Client: What surface does the binder cover on this target, a DUF1273 domain-containing protein from a Clostridiales bacterium?

The target sequence: MIITFCGHAEIYNGQEELHGKVLSAIMEHATGEEVVFYLGGYGDFDWIALRCCKEYKQTHPDAKLIFVSPYLDEVYFKRRERYIKECDGIEVAEVESTPKRFAILKRNEWMVKHSDFLIAYVKYSWGGAAKMLKYAVSHKKPLVNIAKMP

The starting minibinder: GEEEEEIAAEARRLEKAIASLLARMRRKGEGDSAAAIILRKLLQSLRRRPFRSKKYIRQLARLLRSFRAEASQ

Here is the predicted structure of the unmutated complex.
Amino acid sequence: MIITFCGHAEIYNGQEELHGKVLSAIMEHATGEEVVFYLGGYGDFDWIALRCCKEYKQTHPDAKLIFVSPYLDEVYFKRRERYIKECDGIEVAEVESTPKRFAILKRNEWMVKHSDFLIAYVKYSWGGAAKMLKYAVSHKKPLVNIAKMP
Amino acid sequence: GEEEEEIAAEARRLEKAIASLLARMRRKGEGDSAAAIILRKLLQSLRRRPFRSKKYIRQLARLLRSFRAEASQ
Repeated sequence: MIITFCGHAEIYNGQEELHGKVLSAIMEHATGEEVVFYLGGYGDFDWIALRCCKEYKQTHPDAKLIFVSPYLDEVYFKRRERYIKECDGIEVAEVESTPKRFAILKRNEWMVKHSDFLIAYVKYSWGGAAKMLKYAVSHKKPLVNIAKMP
Repeated sequence: GEEEEEIAAEARRLEKAIASLLARMRRKGEGDSAAAIILRKLLQSLRRRPFRSKKYIRQLARLLRSFRAEASQ
């Protein structure tokens, strides 16, 4: 099973509560022995997701944390070193004929397309996380938006 | 087809080259460098999913040459 994440890059309050909700969503929806997490490595929610996935892996050692990059590029990877260090591998979203300025958007769509389940934290209708969620809904991707849960 | 077999063969060669470079970096005490960390993660993913595009293989070969040049300095 492959689980991916989308959420806001800036989260000013409630990160500890959000951590608990993300971990609970992982525990509820993860199935099988070899769960794979696709992680985008951008902003506050992606860091929360990484920490939750590492916590899950402590009791599920076959789980894999995969950083999904829009680029196969040394400078880009070195800038993300701290995030990548915590992951098990790097995937590069191979999207043919994509102008560089759309690479992040297409990487996000790649993550949705190649996943079985999306855990989202989307409070607002604007920004990259909202676009990713809309893409997932329009393609009938199984998902939960934990921003819309009690 | 024949082109897919050539790409797969090149991917296997790059996998071995990455592993060899990592072993050399480890012997030099550079196993925790940014380059070593990145190469290990790329290697794991290449081993997990070996079927790649020709563009990816070209880009990976270029990246590996860059890391080799750094390791020689």

Consultant: Its second and third helices and their connecting loop cover a target helix, a strand and nearby loops. The target's Leu72, Phe77, Ile84, Ile90 and Val92 offer hydrophobic surface, bordered by acidic Asp73, Glu74, Glu91 and Glu94. Every structure and binding outcome here is computed, and none is measured.

Client: What does mutating the binder's Ser66 to Phe do? It sits in the third helix, hydrogen bonding to the target's Glu74.

Consultant: Predicted binding is stronger, so this becomes the working design. Phe66 packs against Glu74, and the binder's Leu63 gains contact with the target's Leu72. Covering the glutamate's carbon chain may be worth more than an exposed hydrogen bond.

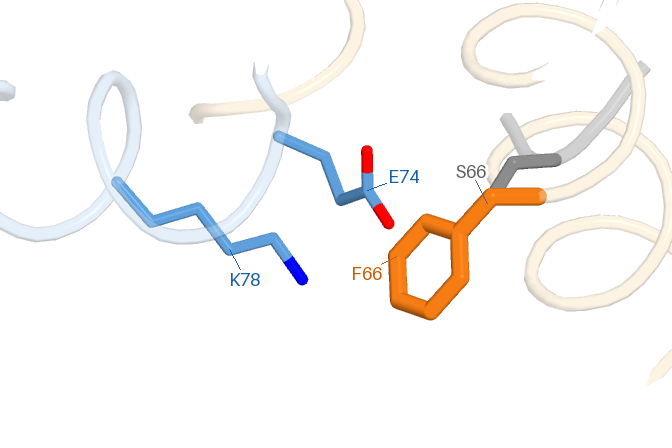
Ser66 to Phe near the target's Glu74 and Lys78, with the old side chain gray, the new one orange and target residues blue. These views use one predicted model apiece and draw its polar contacts as dashes; the text counts only contacts that most of the models share.

Client: Suppose Leu63 goes to Gln and Phe66 to Tyr. Leu63 lies against the target's Leu72, Asp73, Glu74 and Phe77, and Phe66 against Glu74.

Consultant: Computed binding goes down sharply. The binder shifts, leaving Gln63 on the target's Tyr71 and Leu72, and Tyr66 without a steady partner. A polar amide plausibly suits leucine's hydrophobic seat poorly, though the mutations aren't separated here.

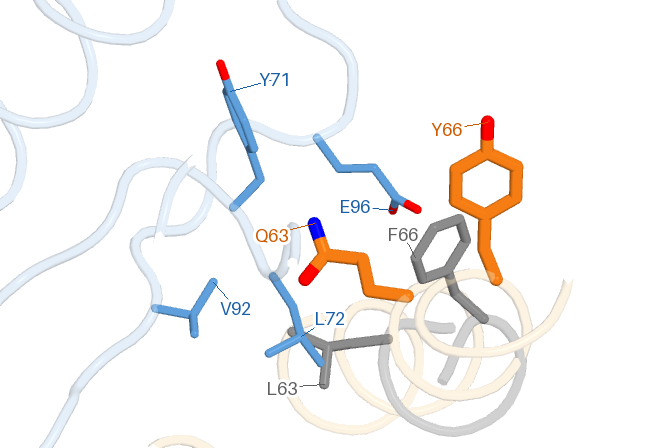
Leu63 to Gln and Phe66 to Tyr, with the old binder laid onto the new pose, near the target's Tyr71, Leu72, Val92 and Glu96.

Client: In the second helix, what about Ala34 to Leu with Lys41 to Gln? Ala34 touches the target's Glu81. Lys41 hydrogen bonds to the backbone of its Ile84 and Cys87 and lies along Asp88, Gly89 and Ile90.

Consultant: Predicted binding is about the same, and neither is kept. Leu34 adds contact with the target's Lys78, while Gln41 retains only Gly89 and Ile90. A gain may offset a loss, or both may matter little.

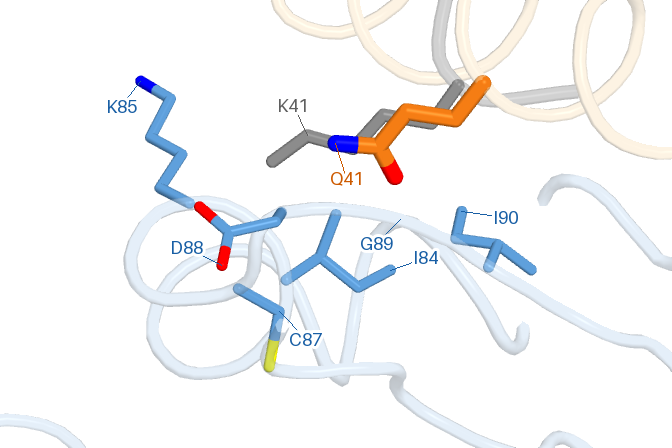
Lys41 to Gln beside the target's Ile84, Cys87, Gly89 and Ile90.

Client: Take Arg49 to Met and Tyr56 to Arg. The loop's Arg49 forms a salt bridge with the target's Glu91, and Tyr56, in the third helix, rests on its Leu72, Val92 and Glu94.

Consultant: This variant has weaker predicted binding. Met49 only grazes Glu91, and Arg56 trades the ring's packing for a hydrogen bond to the target's Ala93 backbone. Losing either the charge pair or the hydrophobic cover could be responsible.

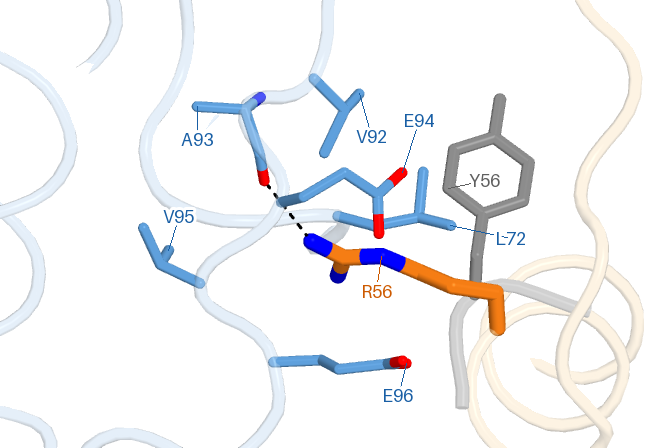
Tyr56 to Arg near the target's Leu72, Val92, Ala93 and Glu94.

Client: What if Lys41 to Gln comes with Ser53 to Arg? Lys41 lies along the target's helix end and strand, while the loop's Ser53 hydrogen bonds to its Glu94 through both side chain and backbone.

Consultant: Computed binding goes down a long way. Gln41 keeps the lysine's contacts, but Arg53 holds Glu94 only through its backbone. Since Gln41 is tolerated alongside Leu34, I suspect the loss of the small serine, without proof.

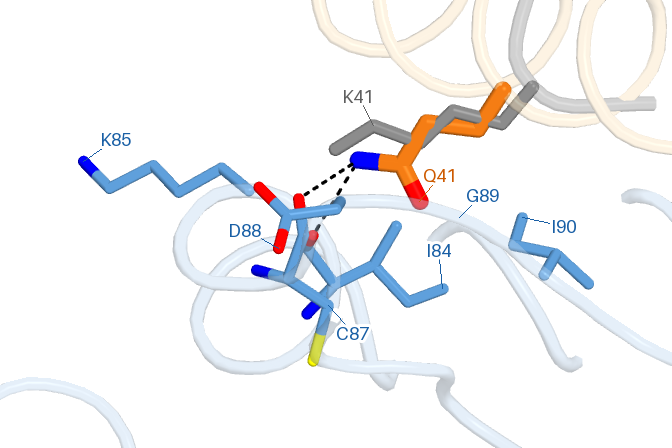
Lys41 to Gln by the target's Ile84, Cys87, Asp88 and Ile90.

Client: How about Phe51 to Met with Arg62 to Glu? Phe51, in the loop, has no steady partner. Arg62, in the third helix, pairs with the target's Asp73 and Glu74 and hydrogen bonds to its Leu72 backbone.

Consultant: Predicted binding is weaker. Neither new residue holds a lasting contact. Putting a negative charge near the target's acids is a likely cost, although Met51 could contribute.

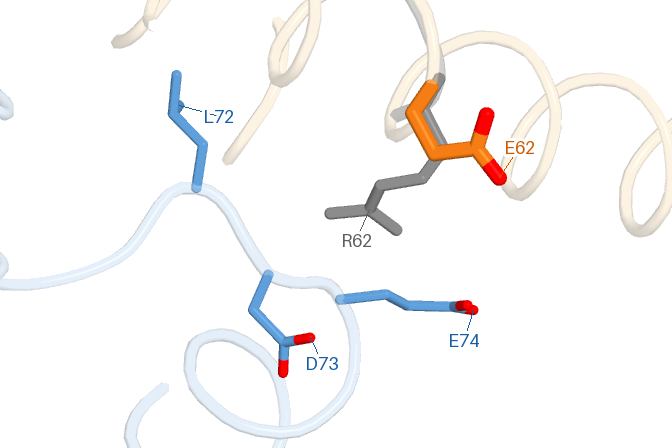
Arg62 to Glu near the target's Leu72, Asp73 and Glu74.

Client: And Ser45 to Phe with Phe51 to Arg? Ser45, in the second helix, hydrogen bonds to the target's Glu91 and Ile90 backbone, while Phe51 stays clear.

Consultant: Computed binding hardly moves, so the working design stands. Phe45 lies across the target's Ile90, Glu91 and Val92, and Arg51 finds no partner. The new packing may just balance the lost hydrogen bonds and the lost salt bridge between the binder's Arg52 and Glu91.

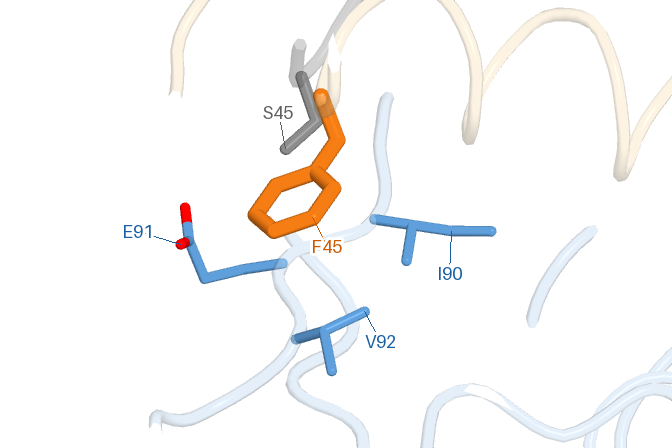
Ser45 to Phe against the target's Ile90, Glu91 and Val92.

Client: What happens with Arg52 to Lys alone? That loop arginine forms a salt bridge with the target's Glu91.

Consultant: Down goes computed binding. Lys52 makes no steady contact despite carrying the same charge. Arginine's longer reach and broad guanidinium group, which can donate several hydrogen bonds, probably hold the acid better.

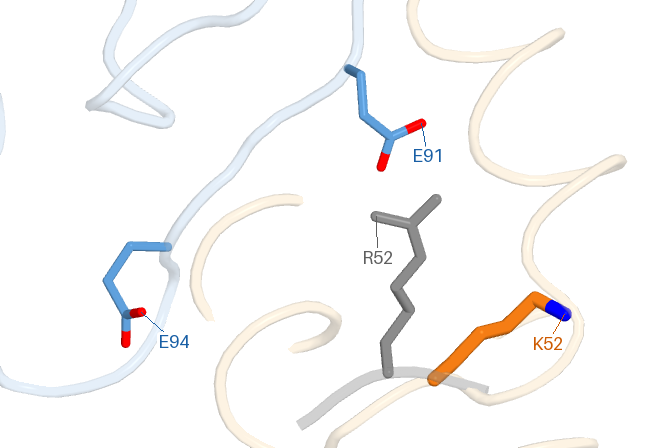
Arg52 to Lys near the target's Glu91 and Glu94.

Client: Consider Gln59 to Thr with Arg62 to Tyr. Gln59, in the third helix, leans on the target's Leu72, and Arg62 engages its Leu72, Asp73 and Glu74.

Consultant: Predicted binding is far weaker. The binder's placement becomes too uncertain to read contacts from. Removing salt bridges could hurt, as could putting a short, branched threonine in a helix, but I can't apportion the effect.

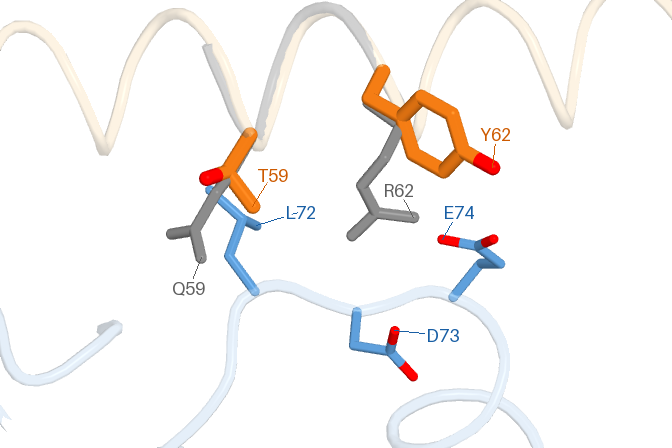
Gln59 to Thr and Arg62 to Tyr, with the variant laid onto the earlier pose, near the target's Leu72, Asp73 and Glu74.

Client: What about Arg52 to Lys together with Tyr56 to Ser? Arg52 pairs with the target's Glu91, and Tyr56 covers its Leu72, Val92 and Glu94.

Consultant: The pair gives weaker predicted binding. Lys52 just brushes Glu94, and Ser56 hydrogen bonds to it but leaves the hydrophobic residues. Lys52 is already unfavorable alone, so the serine's share is unclear.

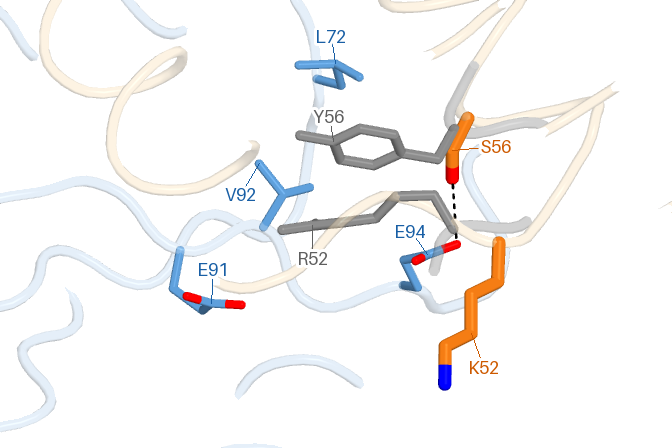
Tyr56 to Ser and Arg52 to Lys near the target's Leu72, Glu91, Val92 and Glu94.

Client: Suppose Lys41 goes to Phe and Phe67 to Tyr. Lys41 hydrogen bonds to the target's Ile84 and Cys87 backbone, and Phe67, in the third helix, touches its Glu74.

Consultant: Computed binding goes up, and both mutations join Phe66 in the working design. Phe41 spreads over the target's Ile84, Cys87, Asp88, Gly89 and Ile90, while Tyr67 only skims Glu74 and Phe77. Glycine leaves room for a flat ring, which makes Phe41 an attractive explanation, but neither mutation is isolated.

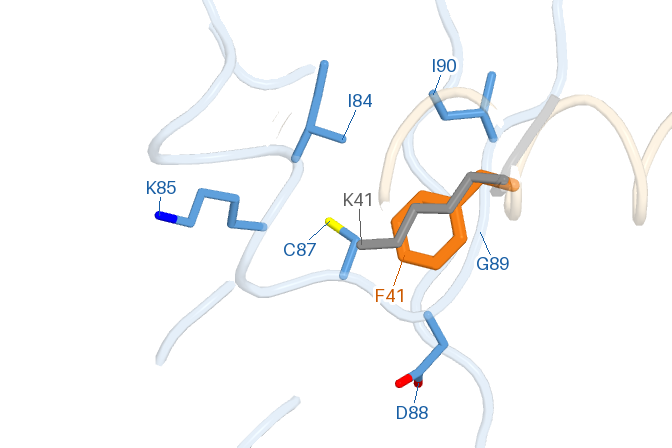
Lys41 to Phe against the target's Ile84, Cys87, Asp88, Gly89 and Ile90.

Client: From there, what do Leu42 to Val and Ser45 to Asn do? In the second helix, Leu42 touches the target's Leu72, and Ser45 hydrogen bonds to its Glu91.

Consultant: Predicted binding is weaker. Val42 still reaches Leu72, while Asn45 moves to the target's Ile90, packing there and bonding to its backbone. The contacts offer no clear cause, though both new residues favor helices less than leucine does.

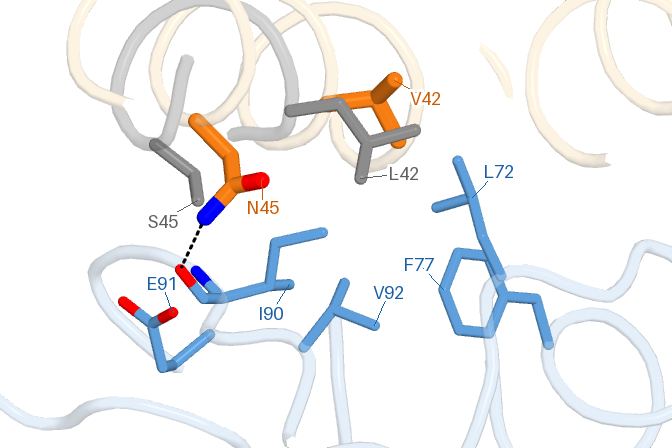
Leu42 to Val and Ser45 to Asn near the target's Leu72, Phe77, Ile90 and Glu91.

Client: And Arg48 to Glu? This second-helix arginine forms a salt bridge with the target's Glu91.

Consultant: Computed binding is essentially unchanged, and the mutation isn't kept. Glu48 sits near Glu91, like charge beside like. Perhaps the binder's neighboring Arg49 and Arg52 already satisfy that acid.

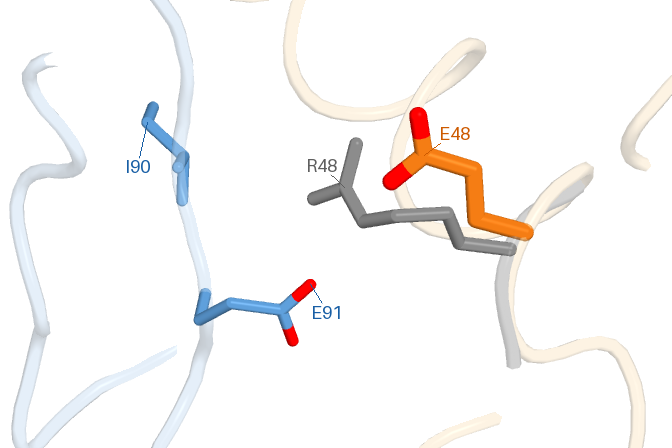
Arg48 to Glu near the target's Ile90 and Glu91.

Client: How does Phe41 to His fare? The phenyl ring covers the target's Ile84 and Cys87 through Ile90.

Consultant: It makes predicted binding weaker. His41 hydrogen bonds to the Cys87 and Asp88 backbone and still lies on Asp88 through Ile90, but loses Ile84. Broad nonpolar cover seems more useful here than backbone hydrogen bonds.

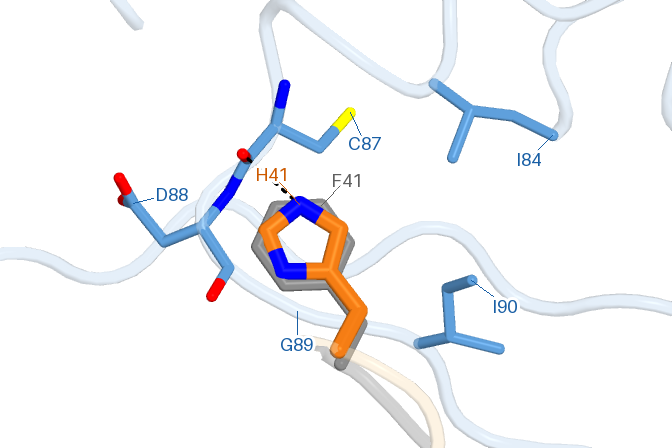
Phe41 to His beside the target's Ile84, Cys87, Asp88 and Ile90.

Client: What about Arg65 to Ala, in the third helix, where the arginine has no steady target contact?

Consultant: There is no real change in computed binding, and Arg65 stays. Alanine also makes no contact, as fits a position outside the interface.

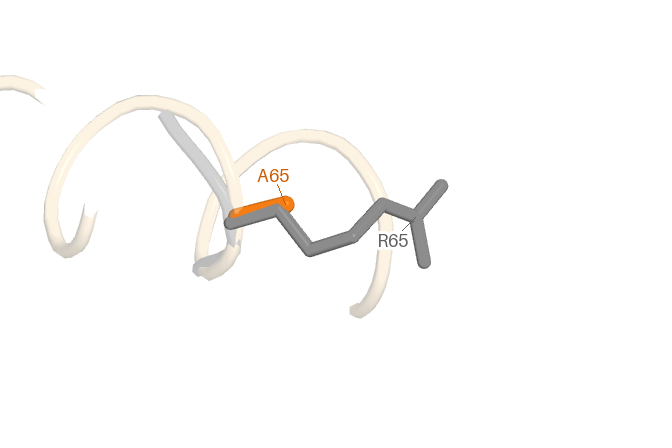
Arg65 to Ala, with no target residue close enough to be drawn.

Client: And Phe66 to Tyr by itself? The ring rests on the target's Glu74.

Consultant: Predicted binding holds level, and Phe66 stays. Tyr66 packs the same way, so the hydroxyl seems immaterial. That points toward Gln63 in the earlier pairing, although the working design has changed since.

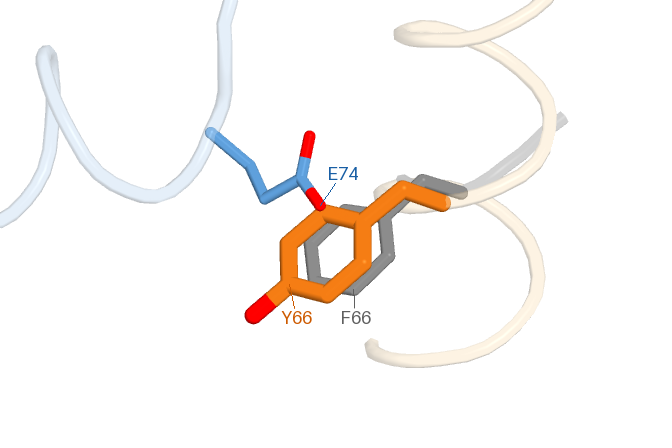
Phe66 to Tyr against the target's Glu74.

Client: What does Arg62 to Trp do? In this working design, Arg62 has no steady target contact.

Consultant: Computed binding goes down steeply. Trp62 has no steady partner either, so contacts don't explain it. Every variant replacing Arg62 has weaker predicted binding, which suggests that positive charge near the target's Asp73 and Glu74 helps even without a fixed salt bridge.

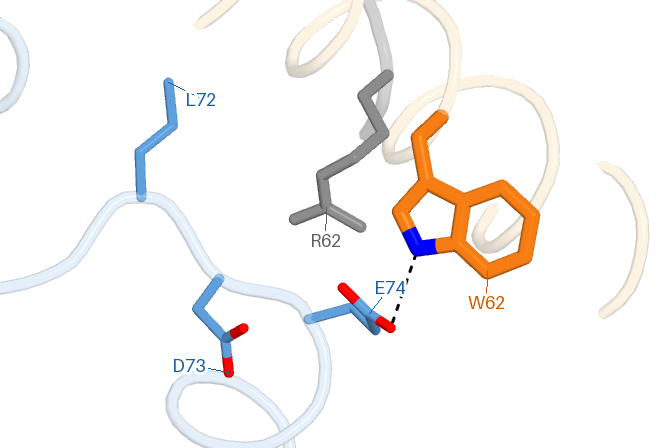
Arg62 to Trp near the target's Leu72, Asp73 and Glu74.

Client: And Tyr56 to Gln? The tyrosine sits on the target's Leu72, Val92 and Glu94.

Consultant: Predicted binding is weaker. Gln56 leaves Val92 and only grazes Leu72 and Glu94. This single mutation suggests that the ring's hydrophobic cover matters, consistent with the Arg56 and Ser56 variants.

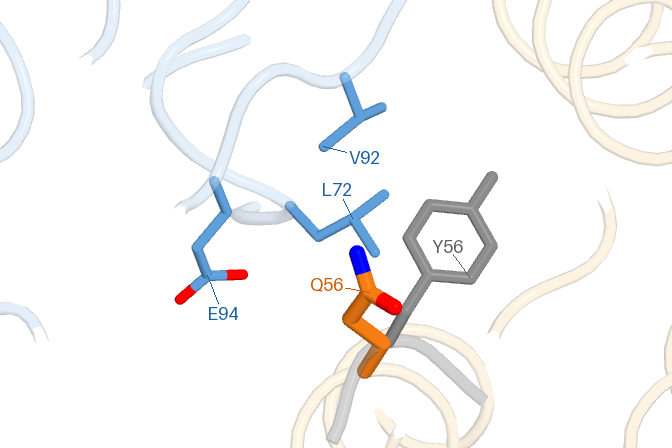
Tyr56 to Gln near the target's Leu72, Val92 and Glu94.

Client: Which design is best overall, and what does this target want?

Consultant: The best carries Lys41 to Phe, Ser66 to Phe and Phe67 to Tyr. Its predicted binding is stronger than the starting design's, with a confidently modelled interface.

The final sequence: GEEEEEIAAEARRLEKAIASLLARMRRKGEGDSAAAIILRFLLQSLRRRPFRSKKYIRQLARLLRFYRAEASQ

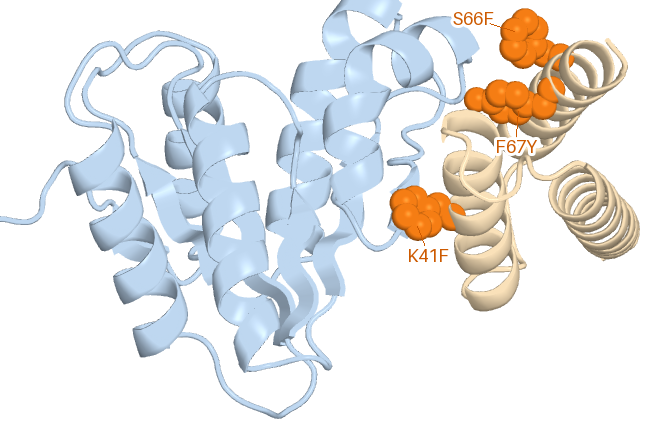
The whole final complex, with the target pale blue, the binder pale orange and side chains that differ from the start as orange spheres.

Consultant: The predictions favor aromatic rings at binder position 41, over the target's Ile84 and Cys87 through Ile90, at 56, over its Leu72 and Val92, and at 66, against its Glu74. The binder's Leu63 appears to need its hydrophobic side chain for the target's Leu72 and Phe77.

Around that packing, they favor arginine at binder position 52, facing the target's Glu91 and Glu94, and at 62, near its Asp73 and Glu74. The binder's Leu42, Arg49, Ser53 and Gln59 are sensible to retain, though they change only in pairs, while positions 48 and 65 look tolerant. The predictions argue against replacing the rings at 41 and 56 with smaller polar side chains, substituting lysine at 52, or putting an acid or a bulky aromatic at 62.